Engineer: A glutamate on one of the target's strands meets lysine, valine and phenylalanine side chains from our starting nanobody. The target is a bacterial DUF469 domain-containing protein, possibly just one domain of it.

Target: MATNRSRRLRKKMRVDEFQELGFDITWTFDASVSEAEIDATVDKFIEEVIEARKLGFHGGGHIEWEGIIATQTIGKCTEEDIAAVKAFWAGQKVTQLEVSELYDIWWS

Starting nanobody: AVQLQASGGGFVQPGGSLRLSCAASGFPGILYASGWFRQAPGKEREFVSYIKRVLGRTYYEDSVKGRFTISRDNSKNTVYLQMNSLRAEDTATYYCAASDSFGYGYYESDYDYWGQGTQVTVSS

In silico complex, binder last:
């Protein structure tokens, strides 16, 4: 009764090695942070964490930000990715940070 | 093509319950907000509730808070509105809506996709 699905079927169904795992994030900049500083910080986050780890960030905001983080291609985010994201924001002027656990982008 | 199919309306006595469903199909990407609006005869369509994709946060118009619960089942690509303790003033056509943009979901202009509506009638 173990699965004997072909690689092609597993890819089409987005299971096993083709499962896509990602996570959610929100953060809020401290009120003292200027718009220019916000833009620079977000650009740095995208370049140094997201792109550097071959991830994608789908989100938006001004003072309050929200989004979904996933891999650039079919793949799975890891606990190390969550840790890197948390570490980046721990050093920033934010009053709120919330990061979800990993979840299945397609089947959750 | 994106389609939203609202269902679950009906007739119910005051104090009763109904569950509305909004099934989504044909989406090319992720829907970041899903909501419910309602329109009574002769009135403007008004906000009822919405749910965000990010962290599953929920929001409610004051008059329904505590009585209505919005939820989502991503495996069925369906959003629900559980309506309890129904009152005559809840009588309306209920519309579901969805957006593929981040942001608030309190206004009709926040949503790009709309269902056809389902009738809820609460009569004494």
């Amino acid at each position: 009764m173990a699965t004997n699905r072909s690689r092609r079927l597993r890819k089409k169904m987005r299971v096993d090695e083709f499962q896509e795992l990602g996570f959610d994030i929100t953060w809020t900049f401290d009120a003292s942070v200027s718009e220019a500083e916000i833009d620079a910080t977000v650009d740095k986050f995208i370049e140094e964490v997201i792109e550097a780890r071959k991830l994608g960030f789908h989100g938006g905001g001004h003072i309050e930000w929200e989004g979904i983080i996933a891999t650039q291609t079919i793949g799975k985010c890891t606990e190390e990715d969550i840790a890197a994201v948390k570490a980046f924001w721990a050093g920033q002027k934010v009053t709120q940070l919330e990061v979800s656990e990993l979840y299945d982008i397609w089947w959750s | 093509a994106v389609q939203l199919q609202a269902s679950g309306g009906g007739f119910v006595q005051p104090g009763g319950s109904l569950r509305l469903s909004c099934a989504a199909s044909g989406f090319p990407g992720i829907l970041y907000a899903s909501g419910w609006f309602r329109q009574a005869p002769g009135k403007e369509r008004e906000f009822v509730s919405y749910i965000k994709r990010v962290l599953g946060r929920t929001y409610y118009e004051d008059s329904v808070k505590g009585r209505f619960t919005i939820s989502r089942d991503n495996s069925k690509n369906t959003v629900y509105l559980q309506m309890n303790s129904l009152r005559a003033e809840d009588t309306a056509t209920y519309y579901c809506a969805a957006s593929d943009s981040f942001g608030y979901g309190y206004y009709e202009s926040d949503y790009d996709y709309w269902g056809q509506g389902t009738q809820v009638t609460v009569s004494s």

How do they fit together?

Analyst: Every structure and binding effect here is a prediction, not a measurement. With each chain numbered sequentially, not by an antibody scheme, that glutamate is E66. It forms a salt bridge with binder K52 and touches binder V54 and F102. CDR2 also reaches target D24, T26, E98 and S100, while CDR1 rests on target I68.

Engineer: The first candidate is R53F in CDR2, where the arginine only grazes target D24, I68, Y103 and I105. What happens?

Analyst: It ranks far lower than the start, and no reliable binding arrangement emerges. Such faint contacts hardly explain the drop, though the arginine's charge or flexible reach may matter.

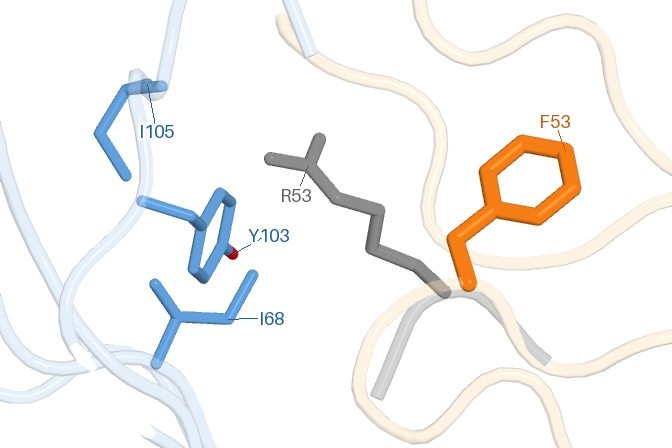
R53F overlaid on the earlier pose, with the old side chain gray, the new one orange, and target I68, Y103 and I105 blue. Only one of the repeated predictions is pictured each time, with dashes for its possible hydrogen bonds; a bond that most other predictions lack is treated as absent in the text.

Engineer: What about R53P, at that same lightly touching arginine?

Analyst: Predicted affinity is far lower, and the nanobody's placement is uncertain. Proline could distort the loop, but since phenylalanine also fails, losing arginine is the simpler explanation.

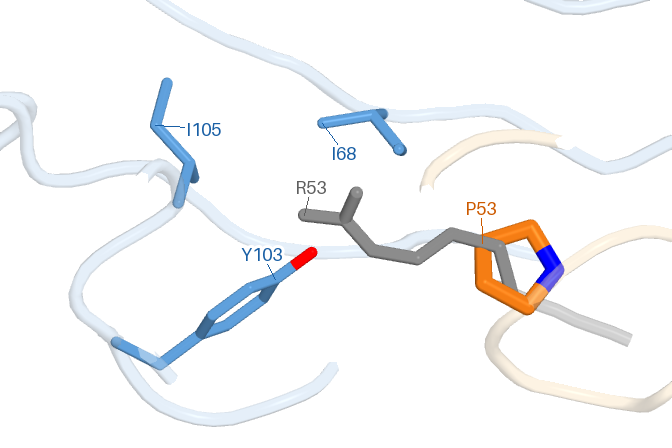
R53P beside target I68, Y103 and I105.

Engineer: E108P replaces a CDR3 glutamate that has no stable contact with the target. How does it compare?

Analyst: It ranks about the same, so the start remains the current lead. Proline makes no lasting contact either, and binder I30 loses its packing against target I68. The glutamate's charge seems dispensable.

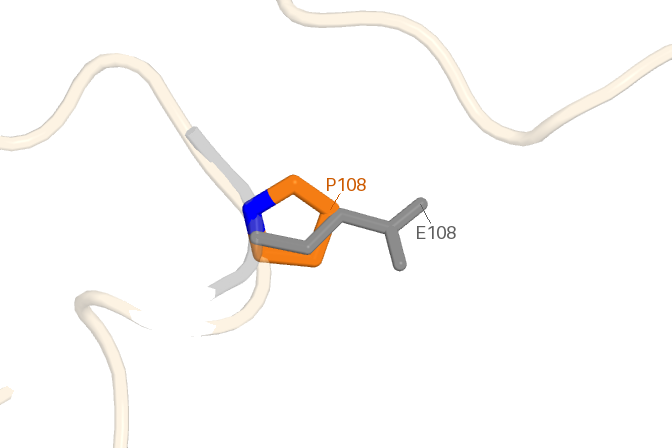
E108P, with no target residue near enough to show.

Engineer: And G103H in CDR3, where the glycine just brushes target E66?

Analyst: That is expected to hurt. The complex cannot be modelled with confidence, perhaps because the loop needs glycine's small size or backbone freedom beside the target strand.

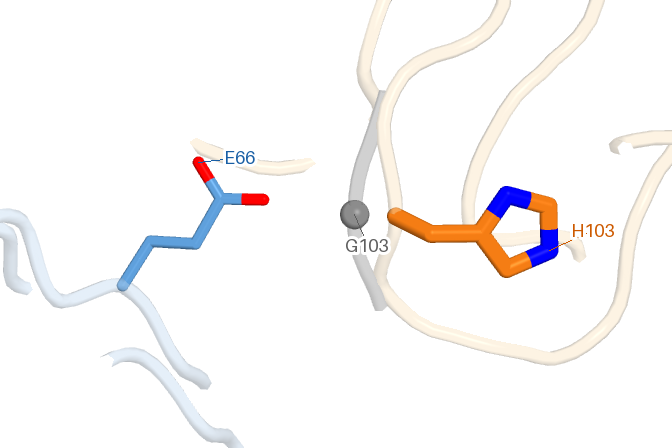
G103H next to target E66.

Engineer: Suppose R53L comes with V54H. The arginine's contacts are light, while the valine sits against target D24, E66 and G67.

Analyst: The pair is strongly disfavored by the calculation, with no dependable pose. Histidine may crowd the valine's place on the strands, but losing arginine could account for the result alone.

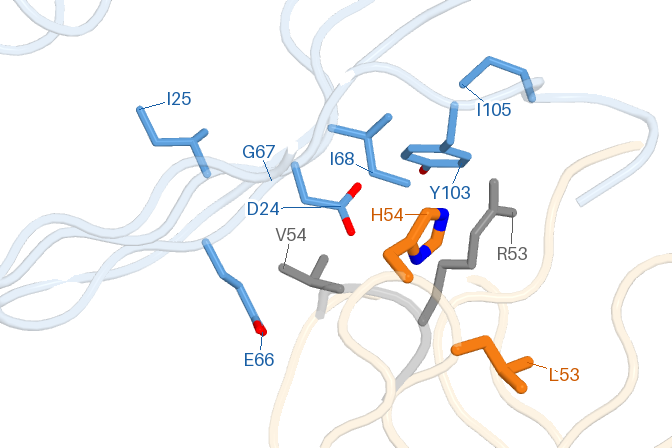
R53L and V54H overlaid on the earlier pose, with target D24, I25, E66, G67, I68, Y103 and I105.

Engineer: Another candidate combines Y32Q with R53Y. The CDR1 tyrosine leans on target I68, which the arginine skims.

Analyst: It ranks far lower and has no clear docking position. Glutamine gives up an aromatic surface suited to isoleucine, but its effect cannot be separated from the arginine substitution.

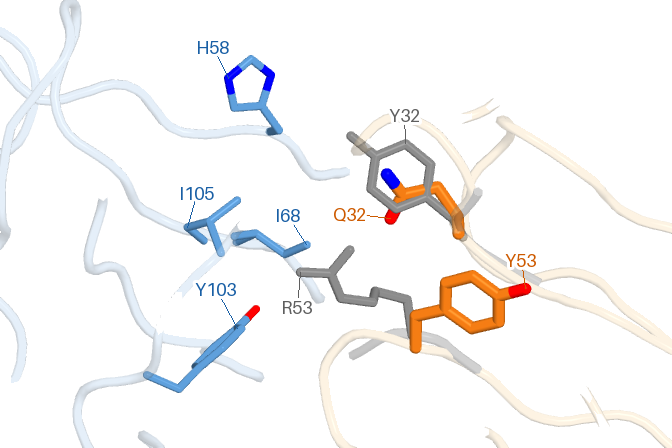
Y32Q and R53Y overlaid on the earlier pose, near target H58, I68, Y103 and I105.

Engineer: What if R53P, at the grazing arginine, is paired with D100E? That CDR3 aspartate has no consistent target partner.

Analyst: Predicted affinity is much lower, and the binding geometry is unresolved. Lengthening the acidic side chain evidently does not make up for R53P.

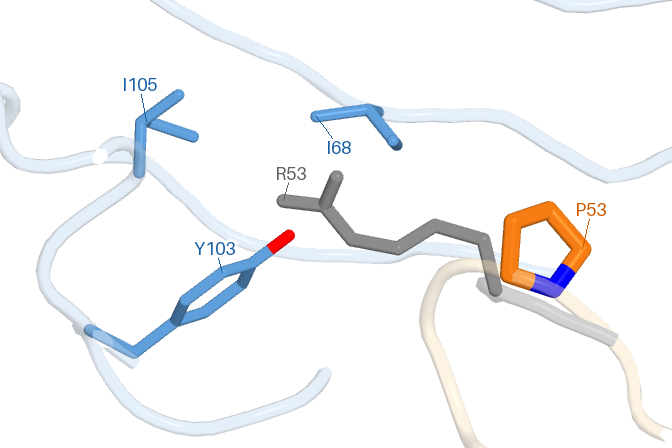
R53P overlaid on the earlier pose, with target I68, Y103 and I105.

Engineer: Take I30F with G105Q. The CDR1 isoleucine touches target I68, and the CDR3 glycine has no regular contact.

Analyst: This candidate ranks higher and becomes the current lead, carrying both substitutions forward. Binder F30 lies against target W106, while binder Q105 stays unengaged. Elsewhere, binder Y104 gains a hydrogen bond to target E64, and binder F102 loses contact with target G67. Aromatic packing against tryptophan is a plausible benefit, though neither substitution is tested alone.

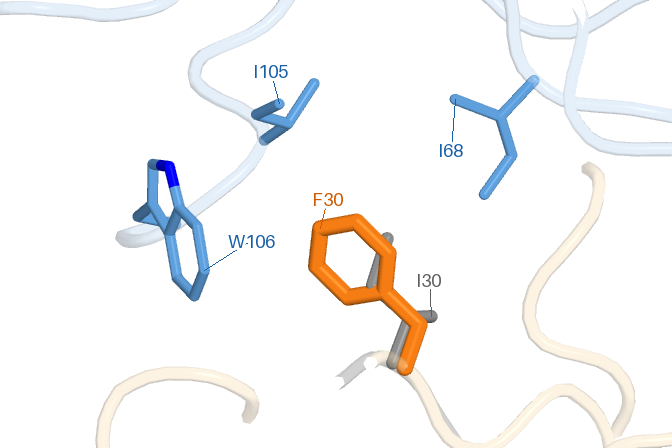
I30F among target I68, I105 and W106.

Engineer: Now F30I with L55G. The phenylalanine touches target W106. The CDR2 leucine nestles among target D24, T26, E98 and S100, and its backbone hydrogen-bonds to that aspartate.

Analyst: Together they are expected to hurt badly, and no trustworthy pose remains. Glycine probably empties the space leucine fills and loosens the loop, although the reversion at binder position 30 may contribute.

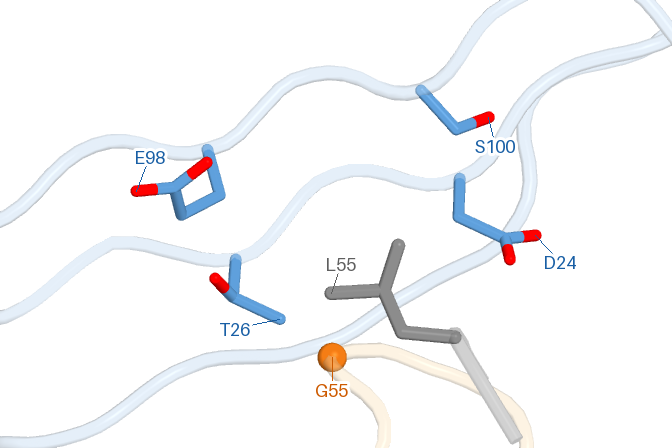
L55G with target D24, T26, E98 and S100.

Engineer: How does S101G fare? This CDR3 serine makes no persistent contact with the target.

Analyst: It ranks far below the current lead, without a convincing placement. Contacts don't explain this. One possibility is that serine helps hold the loop so that neighboring F102 faces the target.

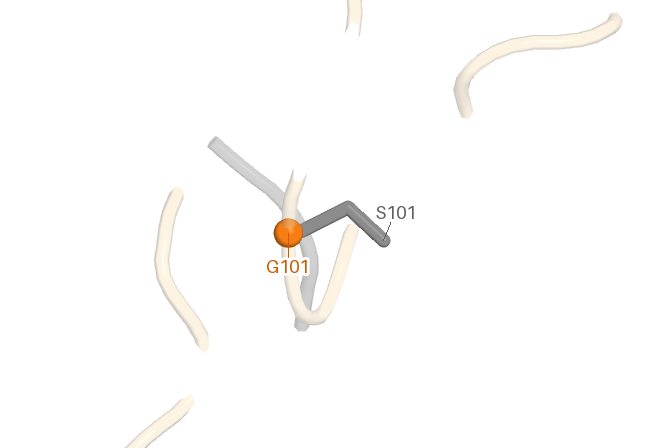
S101G overlaid on the earlier pose, with no target residue close enough to draw.

Engineer: In the current lead, binder R53 rests on target I68 and hydrogen-bonds to the backbone of target I105. What does R53Q do?

Analyst: The calculation strongly disfavors it and settles on no reliable complex. Glutamine can donate hydrogen bonds but is shorter and neutral, which suggests that polarity alone cannot replace arginine.

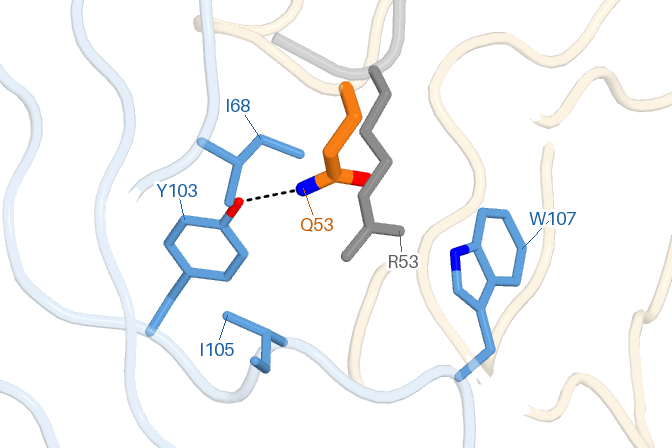
R53Q near target I68, Y103, I105 and W107.

Engineer: Y104D changes the CDR3 tyrosine that hydrogen-bonds to target E64. What follows?

Analyst: Predicted affinity is higher, and Y104D joins the current lead. The hydrogen bond disappears and aspartate finds no steady partner, so the contacts don't account for the gain. An effect on loop shape is possible.

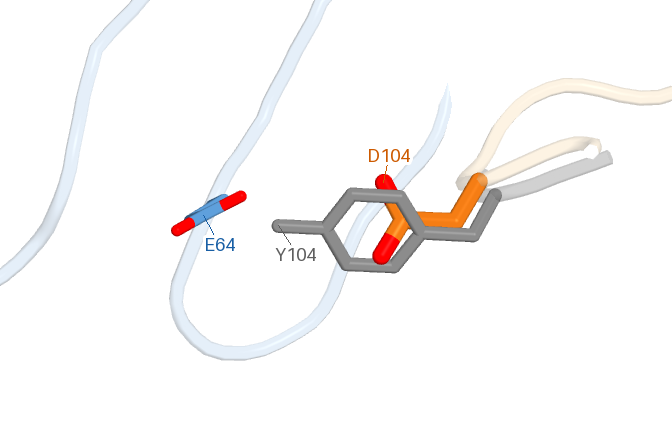
Y104D and target E64.

Engineer: What about F102P? That CDR3 ring lies across target H58, G59 and E66.

Analyst: It ranks lower. The nanobody shifts, with proline touching target G60 and E66. Binder F30 picks up target I68 and binder Y32 hydrogen-bonds to the backbone of target H58, but binder G103 loses its backbone hydrogen bond to target E66. A broad ring probably covers this glycine-rich strand better than proline can.

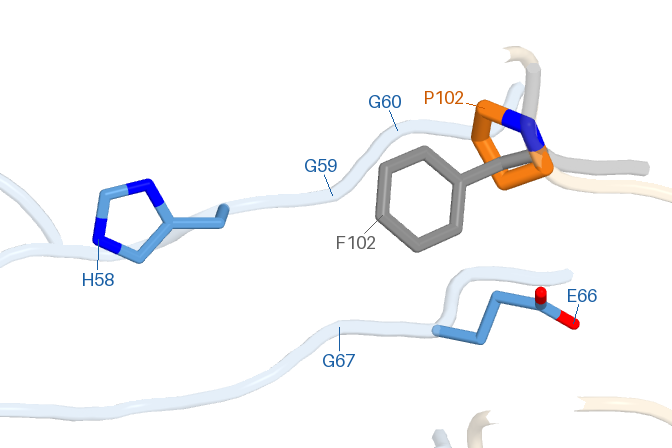
F102P with target H58, G59, G60, E66 and G67.

Engineer: And R57G, at the CDR2 arginine that forms a salt bridge with target E98?

Analyst: The substitution is expected to hurt. Glycine keeps no stable contact, so the lost charge pair is the likely cost, perhaps along with added loop flexibility.

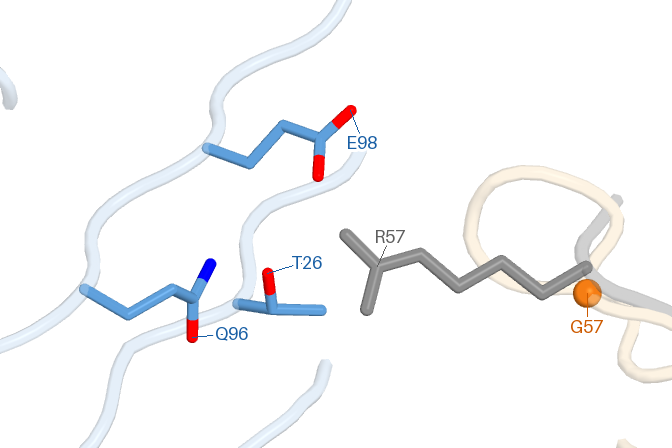
R57G near target T26, Q96 and E98.

Engineer: Next door is G56R, at a CDR2 glycine with no lasting target contact. How does that rank?

Analyst: Higher, so the current lead takes it on. The new arginine hydrogen-bonds to the backbone of S108, the last residue of the target sequence. Its length apparently spans a gap that glycine leaves open.

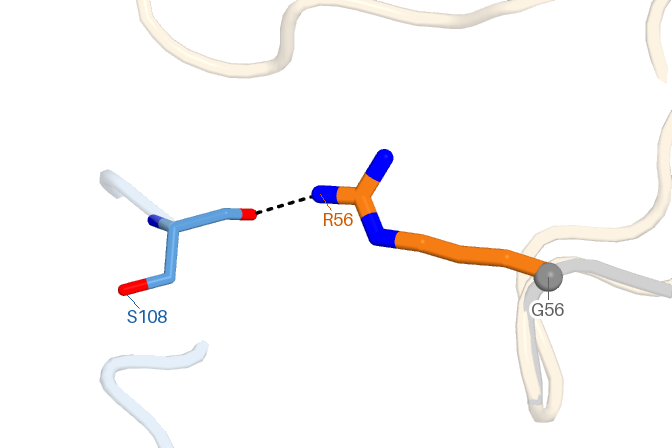
G56R beside target S108.

Engineer: Consider F30I with R53G. The phenylalanine now touches target I105 and W106, and the arginine meets target I68 and the I105 backbone.

Analyst: Predicted affinity is far lower, and the pose moves. Binder I30 contacts target I68 and I105, while the glycine only skims target D24 and Y103. Binder L31, Y32 and F102 gain packing against target W107, H58 and G67, respectively, but binder R56 and N74 both let go of target S108. Losing R53 may be enough to unseat the nanobody, though the two substitutions aren't separated here.

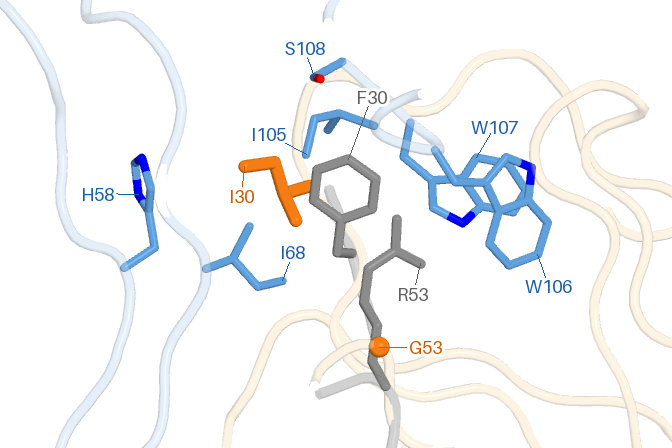
F30I and R53G with target H58, I68, I105, W106, W107 and S108.

Engineer: K52N replaces the CDR2 lysine that lies against target E66 and pairs with its charge. What is the result?

Analyst: It is heavily disfavored by the calculation. Asparagine still hydrogen-bonds to that glutamate, but a short, neutral amide seems a poor replacement for lysine's salt bridge and packing.

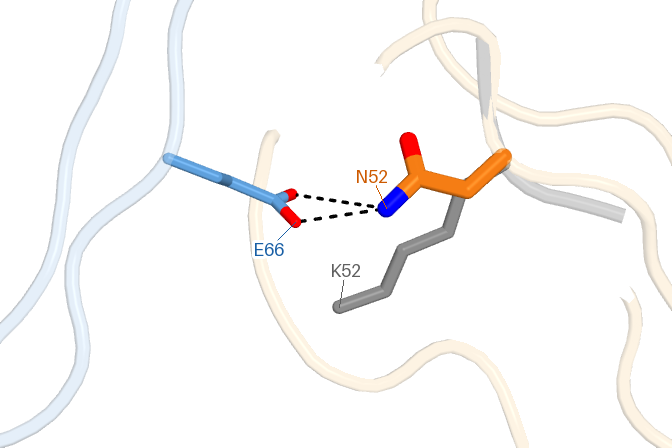
K52N next to target E66.

Engineer: Which design is best overall?

Analyst: The one carrying I30F, G56R, Y104D and G105Q. It ranks far higher than the start, with moderate confidence in its predicted interface.

Its sequence is: AVQLQASGGGFVQPGGSLRLSCAASGFPGFLYASGWFRQAPGKEREFVSYIKRVLRRTYYEDSVKGRFTISRDNSKNTVYLQMNSLRAEDTATYYCAASDSFGDQYYESDYDYWGQGTQVTVSS

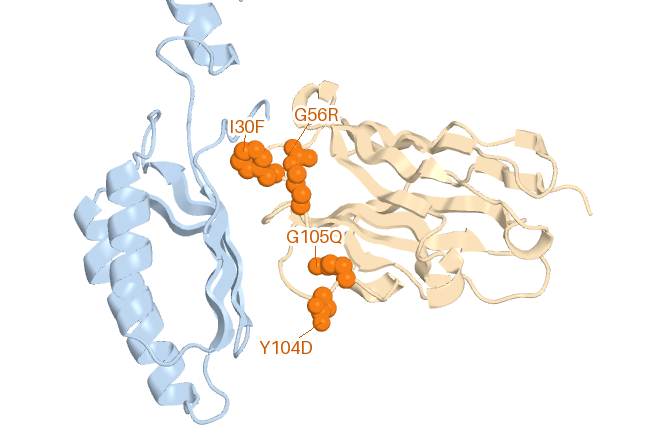
The whole final complex, with the target pale blue, the binder pale orange, and side chains that differ from the start as orange spheres.

Engineer: So what does this target want from a binder?

Analyst: The predictions favor long, positively charged side chains in CDR2. Binder K52 and R57 pair with target E66 and E98, while binder R53 and R56 reach the target backbone at I105 and S108. Framework N74 also holds that terminal serine. Hydrophobic V54 and L55 in the binder cover the strands, although each is changed only alongside another substitution.

Aromatic rings appear to suit the flanks: binder F102 over target H58 and G59, and, less certainly, binder Y32 on target I68 and binder F30 on target I105 and W106. In CDR3, aspartate is favored over tyrosine at position 104, despite making no steady contact.

The predictions argue against giving up the binder's salt bridges, putting proline in place of F102, or disturbing its neighbors with S101G or G103H. Most consistently, they favor keeping binder R53, since every candidate without it ranks far lower.